# Mutating an antibody Fv against a Treponema Mrr-like domain

The target was a restriction system protein from Treponema, the Mrr-like N-terminal domain-containing protein.

Target sequence: MFTATKIETEVLKILNQIEFLEKEQTIEEIFQNREKNSAATPQMIKNALNGCIAKGFAAPTGDGNFKITEEGKKQI

Starting Fv (chains H: and L:, each numbered sequentially; unprefixed residues are the target's): VH: EVKLVESGGGLVKLGGSLKLSCAASGFTFSKYSMSWVRQTPEKRLELVAAIIRKDGTTYYPDTVKGLFTISRDNAKNTLYLQMSRLKSEDTALYYCTRAWTLGDDLTYMDYWGQGTSVTVSS VL: DIVLTQSTSSLSASLGDRVTITCRASQDINYLLSWYQQRPDGTVKLLIYYARRLQSGVPSRFSGSGSGTDYSLTITNLEQEDIATYFCQQSDDNSPPTFGGGTKLEIK

Here is the predicted structure of the unmutated complex.
């Protein structure tokens, strides 16, 4: 049983939004779509993605991108 | 069923060259990054080459940079490793692997072949 | 380069046992750790990726854990087919991928 951290939840919300808009789900796209007052750096986003994947909230794709999972959607 | 079959290994003299092949089937070859991992006689595993599917970028550790060349032919579903100026330290079992990436960085190898043996002798 | 240390090179256990194999990284690798099984015949399988994700087709008696520099692989209800050497591998983006030295598991 895992729960998302605050920054992991921020990343998952962005992944869900980008997926809906059919945008490329890369670290750069996630960074560009962060909340206006977010202090997240690209490295912090990468670390949060790794945590999300380790916890089963996100999955890598075969093209170097990511997708939110059904378990990840439950965190947001 | 994902299948990777290496060939081209054998006995080669110091300073010689050898080209390894890996026939891939059971998946869309061009969609995946690929790598070569070797196991030394001491049983240590070492990545020796990777090729990233997205842009074809190649990666080599310093130990073989300039000596080994990874390439692929997507039309033939075949991965290659050209080895040059072989040293005794290159004696190993060479595995072909299917690899995943995070951006431009290799992460893990989800399928491995059975390996092809290379012995470098004096 | 990031060094991975598997402090136990050889481990003996009985059928049905619970075993834990450790892997320590020389710096934080932030979940970018995978576990491989190499059977005596040389076949290699991915077991665990991103420290905790179970690869498809791998029995649920295998599990991974850890974060930062300290990671482990746990096998419960040990079976004869689990006789193998187990390797960890890191893929931090500022280092070439490197492997641990392996832990050979034997049934006594």
């Amino acid at each position: 049983m895992f729960t998302a951290t605050k920054i992991e939840t921020e990343v998952l919300k962005i992944l869900n939004q980008i997926e809906f808009l059919e945008k490329e789900q890369t670290i750069e796209e996630i960074f560009q779509n962060r909340e206006k007052n977010s202090a997240a750096t690209p490295q912090m986003i990468k670390n949060a993605l790794n945590g999300c994947i380790a916890k089963g909230f996100a999955a890598p794709t075969g093209d170097g991108n990511f997708k939110i999972t059904e378990e990840g959607k439950k965190q947001i | 069923e994902v299948k990777l079959v290496e060939s081209g290994g054998g006995l080669v003299k110091l300073g010689g060259s050898l080209k390894l092949s890996c026939a891939a089937s059971g998946f869309t070859f061009s969609k995946y990054s690929m790598s070569w991992v070797r196991q030394t006689p001491e049983k240590r595993l070492e990545l020796v080459a990777a090729i990233i599917r997205k842009d074809g970028t190649t990666y080599y550790p310093d130990t073989v940079k300039g000596l080994f060349t990874i390439s692929r032919d997507n039309a033939k579903n075949t991965l290659y490793l050209q080895m040059s100026r072989l040293k005794s330290e290159d004696t190993a079992l060479y595995y072909c692997t299917r690899a995943w990436t995070l951006g431009d960085d290799l992460t893990y190898m989800d399928y491995w072949g059975q390996g092809t043996s290379v012995t470098v002798s004096s | 380069d990031i060094v991975l240390t598997q402090s136990t090179s050889s481990l003996s256990a009985s059928l049905g046992d619970r075993v834990t194999i450790t892997c320590r990284a020389s710096q934080d690798i932030n979940y970018l750790l995978s576990w491989y099984q190499q059977r005596p015949d040389g076949t290699v399988k991915l077991l665990i990726y991103y420290a905790r994700r179970l690869q498809s087709g791998v029995p649920s008696r295998f599990s991974g854990s850890g974060s930062g520099t300290d990671y482990s692989l746990t096998i419960t209800n040990l079976e004869q087919e689990d006789i193998a050497t187990y390797f960890c591998q890191q893929s931090d983006d500022n280092s070439p991928p490197t492997f641990g030295g392996g832990t050979k598991l034997e049934i006594k």

All structures and binding outcomes here were computed, and none was measured.

## 1. H:L102Y

H:L102Y left predicted affinity about the same. In CDR-H3, leucine had rested against Lys46 and Phe66, and the larger tyrosine also reached Ile27 and Leu49. H:Ser33 and H:Thr101 gained hydrogen bonds to Asp63, yet the added contacts brought no advantage. The starting design remained the reference.

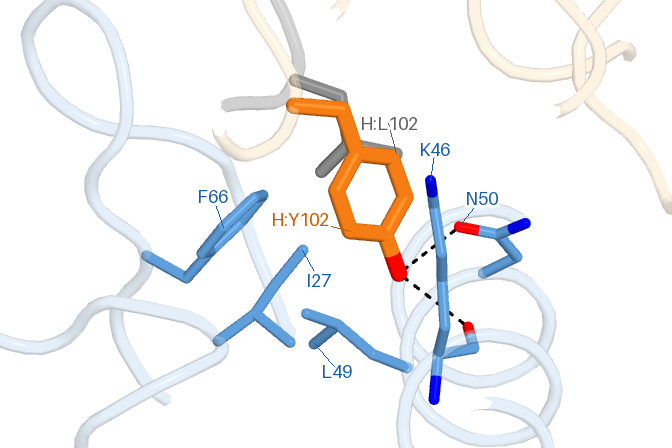
H:L102Y beside Ile27, Lys46, Leu49, Asn50 and Phe66, with the old side chain gray, the new one orange and target residues blue. Dashes in these pictures mark polar contacts in a single prediction; the discussion ignores those that don't recur across predictions.

## 2. L:N30F

L:N30F ranked better and became the reference. This CDR-L1 position lost its hydrogen bond to Asn47 but still lay against that helical residue and kept a backbone hydrogen bond to Asn50. Covering the helix with a ring was probably worth more than an exposed polar bond.

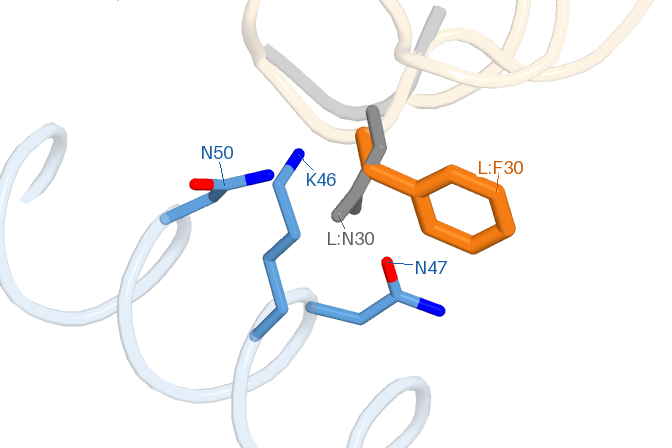
L:N30F with Lys46, Asn47 and Asn50.

## 3. H:G103F

With H:G103F, the ranking hardly moved, so it was not kept. Glycine in CDR-H3 had formed a backbone hydrogen bond with Gly64, whereas phenylalanine nestled among Thr26, Ile27, Ile30, Lys46, Leu49 and Phe66. Possibly offsetting this, H:Leu102 left Lys46 and H:Asp104 approached the like-charged Glu24.

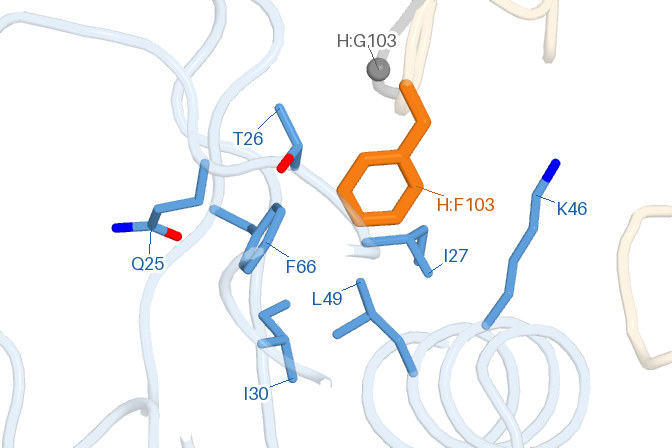
H:G103F with Gln25, Thr26, Ile27, Ile30, Lys46, Leu49 and Phe66.

## 4. H:L102P

H:L102P was predicted to bind about as well as the reference and was set aside. Leucine had contacted Ile27, Lys46 and Phe66, while proline only grazed Gly64 and Phe66. H:Arg53 gained a salt bridge to Asp63, which may have compensated, or leucine's packing may have contributed little.

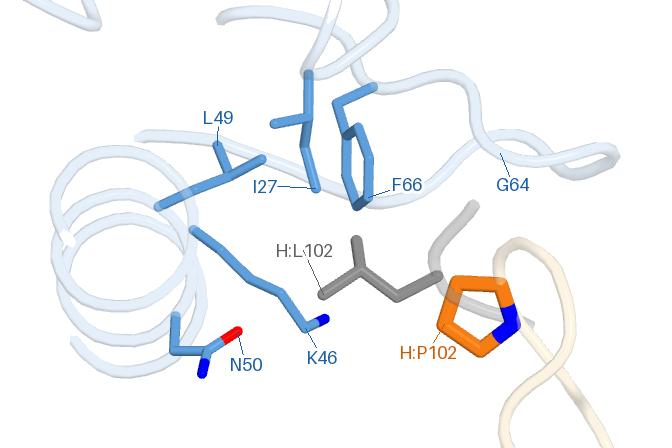
H:L102P with Ile27, Lys46, Leu49, Asn50, Gly64 and Phe66.

## 5. L:D92F

Predicted affinity rose with L:D92F, making it the new reference. The CDR-L3 aspartate had no lasting target contact, and phenylalanine merely brushed Gln43 and Asn47. Elsewhere, Asp63 gained hydrogen bonds from H:Ser33 and a salt bridge from H:Arg53. The benefit may have been indirect, or come from removing an unpaired charge.

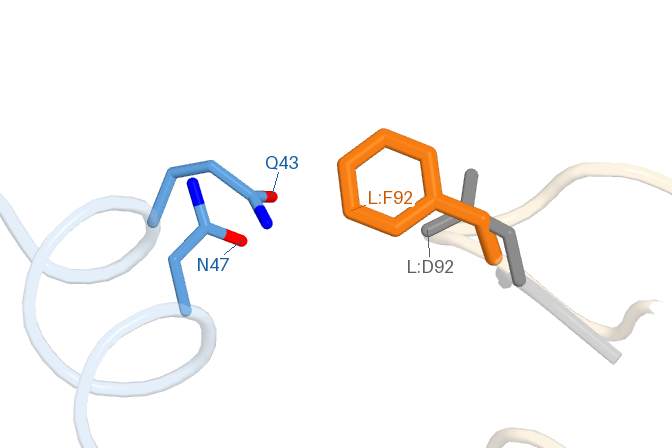
L:D92F with Gln43 and Asn47.

## 6. H:A99L

H:A99L made no real difference to the ranking and was not adopted here. Both side chains at this CDR-H3 position made only glancing contact with Asp63, and H:Thr101 stopped packing against that residue.

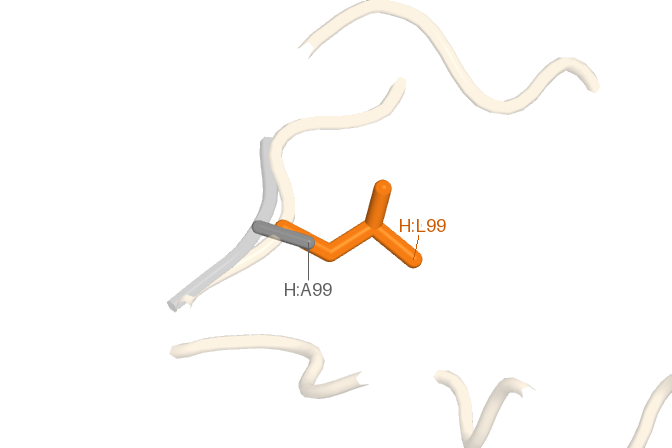
H:A99L, with no target residue near enough to draw.

## 7. L:Y31E + L:R52M + L:D93T

L:Y31E + L:R52M + L:D93T ranked far worse and was discarded. L:Tyr31 had covered Asn50, Gly51 and Ala54, a largely uncharged helix face that glutamate failed to engage. Methionine in CDR-L2 retained the contact with Phe2 but lost arginine's packing and hydrogen bond at Ala54. Threonine loosened the contact with Gln43, and L:Arg53 lost its bonds to the Ile53 and Ala58 backbone. The blame could not be assigned to one mutation.

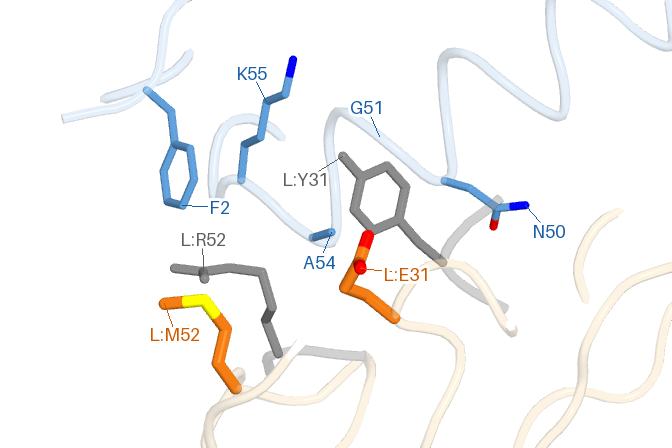
L:Y31E + L:R52M with Phe2, Asn50, Gly51, Ala54 and Lys55.

## 8. H:Y32G + H:S33H + L:Y49F

Predicted affinity fell with H:Y32G + H:S33H + L:Y49F, so the reference stood. In CDR-H1, glycine removed the ring lying against Asp63, and histidine did not reproduce serine's hydrogen bonds to it. H:Arg53 and H:Thr101 also lost contacts there. Framework position L:49 still met Pro60, so disruption around Asp63 seemed the likelier cause.

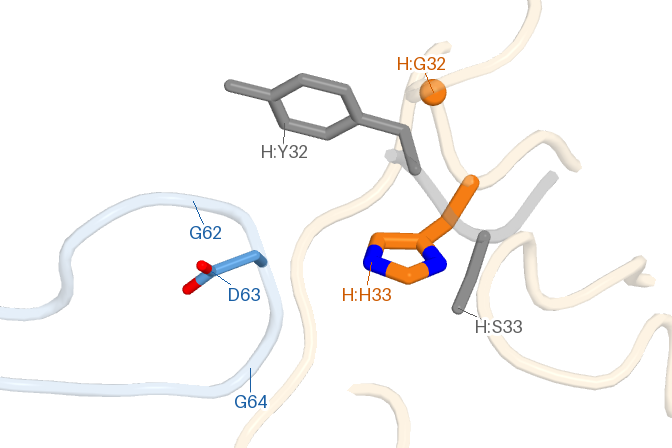
H:Y32G + H:S33H with Gly62, Asp63 and Gly64.

## 9. H:G103I + L:L32M + L:F92L

H:G103I + L:L32M + L:F92L was predicted to bind far worse and was dropped. Isoleucine touched Ile27 more firmly than glycine had, methionine preserved leucine's contact with Asn50, and L:Leu92 lost the ring's light contact with Gln43 and Asn47. These modest changes explained little, though H:Ser33 also let go of Asp63 and H:Trp100 of Pro60.

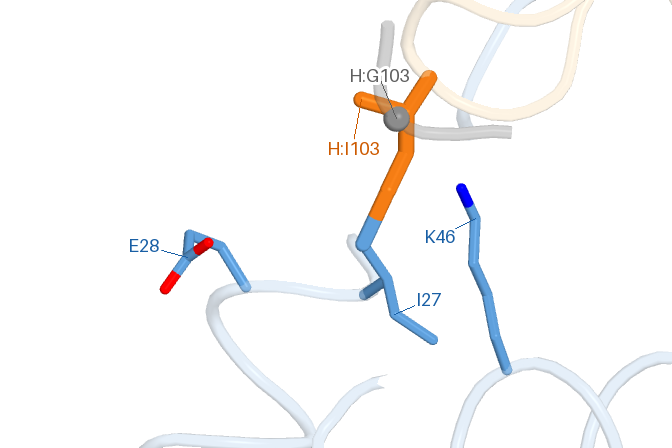
H:G103I with Ile27, Glu28 and Lys46.

## 10. L:R52D

L:R52D alone ranked far worse and was rejected. Arginine had lain against Phe2 and Ala54 and donated a hydrogen bond to the Ala54 backbone. The variant could not be placed reliably, leaving its contacts unknown. A short, negative side chain presumably could supply neither the reach nor the donor.

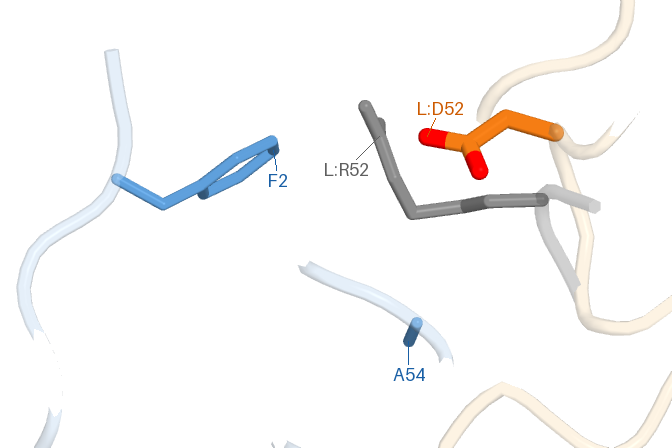
L:R52D with Phe2 and Ala54.

## 11. L:L32T

L:L32T was expected to hurt binding and was not retained. Threonine still touched Asn50, as leucine had, but L:Phe30 lost its backbone bond to that residue and L:Tyr31 lost its packing there. Leucine may have helped hold CDR-L1 against the helix.

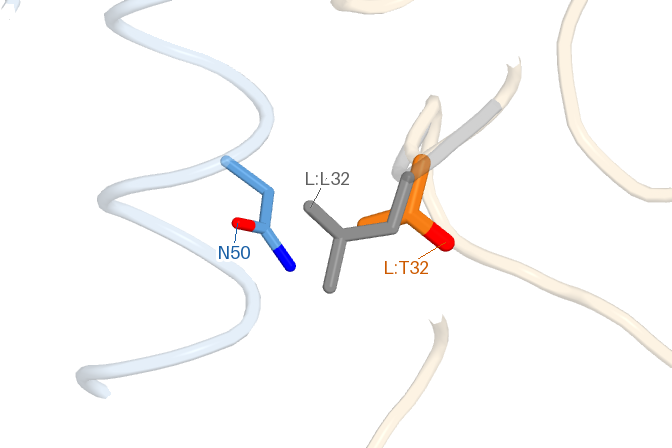
L:L32T with Asn50.

## 12. H:L102W

Predicted affinity was lower with H:L102W, so leucine stayed. Tryptophan added Leu49 to the existing contacts with Ile27, Lys46 and Phe66, but H:Ser33 lost its backbone bond to Asp63 and L:Asp93 left Gln43. Tyrosine had been tolerated in the starting design, so this bulkier ring perhaps nudged the interface out of place.

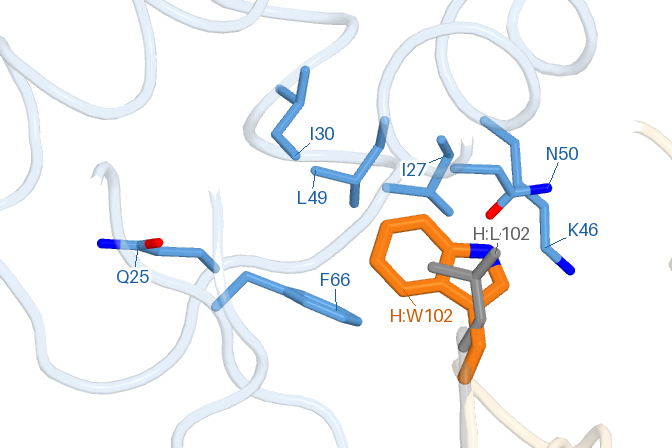
H:L102W with Gln25, Ile27, Ile30, Lys46, Leu49, Asn50 and Phe66.

## 13. L:Y50D

L:Y50D sharply lowered predicted affinity and was not carried forward. The CDR-L2 tyrosine had rested on Asn50 and Ile53, and no trustworthy binding mode emerged with aspartate. Replacing a broad ring with a charge beside the nonpolar Ile53 was probably costly.

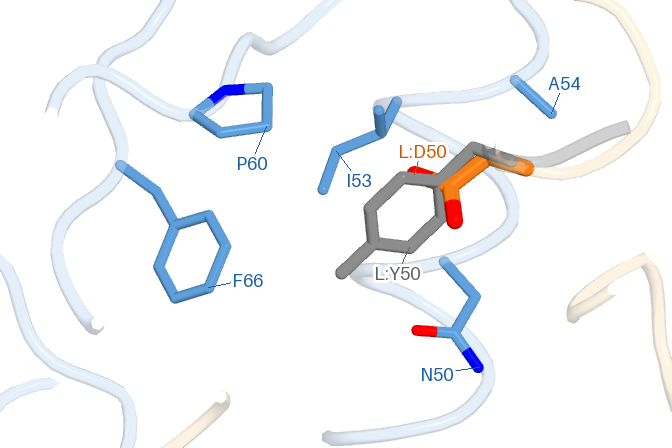
L:Y50D overlaid on the earlier design's pose, with Asn50, Ile53, Ala54, Pro60 and Phe66.

## 14. H:A99L + L:S91G + L:D93S

H:A99L + L:S91G + L:D93S ranked better and took over as the reference. In CDR-L3, serine formed a hydrogen bond to Gln43, where aspartate had simply packed. L:91 had no steady target contact before or after, and H:99 still only skimmed Asp63. H:Arg53 gained a bond to the Glu24 backbone, and H:Lys54 met Gln25. H:A99L alone had been neutral, which pointed toward the light-chain mutations without separating them.

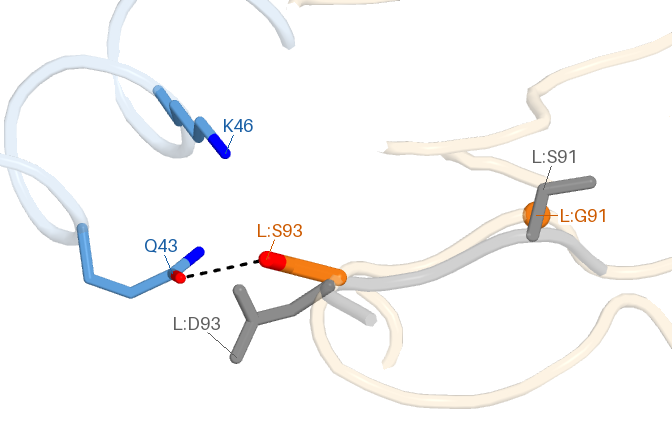
L:S91G + L:D93S with Gln43 and Lys46.

## 15. L:Y49F

L:Y49F ranked level with the reference and was left out. Either ring at this framework position lay against Pro60, suggesting that the hydroxyl was dispensable.

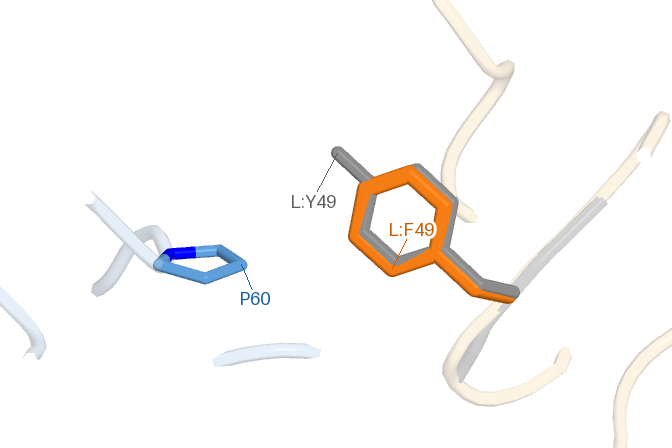
L:Y49F with Pro60.

## The resulting design and the target's preferences

Variant 14 was the best overall, combining H:A99L + L:N30F + L:S91G + L:D92F + L:D93S. It ranked far better than the start and had a confidently predicted interface.

Final Fv: VH: EVKLVESGGGLVKLGGSLKLSCAASGFTFSKYSMSWVRQTPEKRLELVAAIIRKDGTTYYPDTVKGLFTISRDNAKNTLYLQMSRLKSEDTALYYCTRLWTLGDDLTYMDYWGQGTSVTVSS VL: DIVLTQSTSSLSASLGDRVTITCRASQDIFYLLSWYQQRPDGTVKLLIYYARRLQSGVPSRFSGSGSGTDYSLTITNLEQEDIATYFCQQGFSNSPPTFGGGTKLEIK

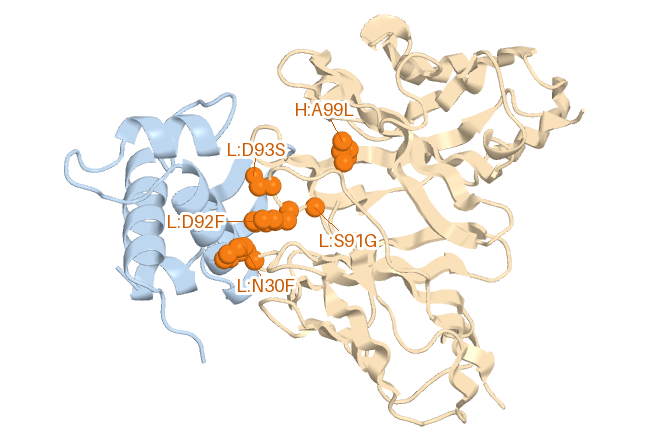
The final complex, with the target pale blue, the binder pale orange and side chains that differ from the start as orange spheres.

Along the helix from Gln43 to Ala54, the predictions favored uncharged, mostly large side chains: phenylalanine at L:30 and L:92, leucine at L:32 and tyrosine at L:50. L:Tyr31 and the small, polar L:Ser93 also fitted, though neither was tested alone. At the helix's end, L:Arg52 and L:Arg53 supplied long hydrogen-bond donors for the target backbone.

In the modelled heavy chain, H:Tyr32, H:Ser33, H:Arg53 and H:Thr101 surrounded Asp63 with packing and polar bonds. H:Trp100 covered the strand from Pro60 to Gly62, and H:Asp105 paired with Lys46.

The predictions argued against aspartate at L:50 or L:52, threonine at L:32, and combinations that stripped contacts from Asp63. Extra bulk at H:102 or H:103 added contacts but never raised predicted affinity.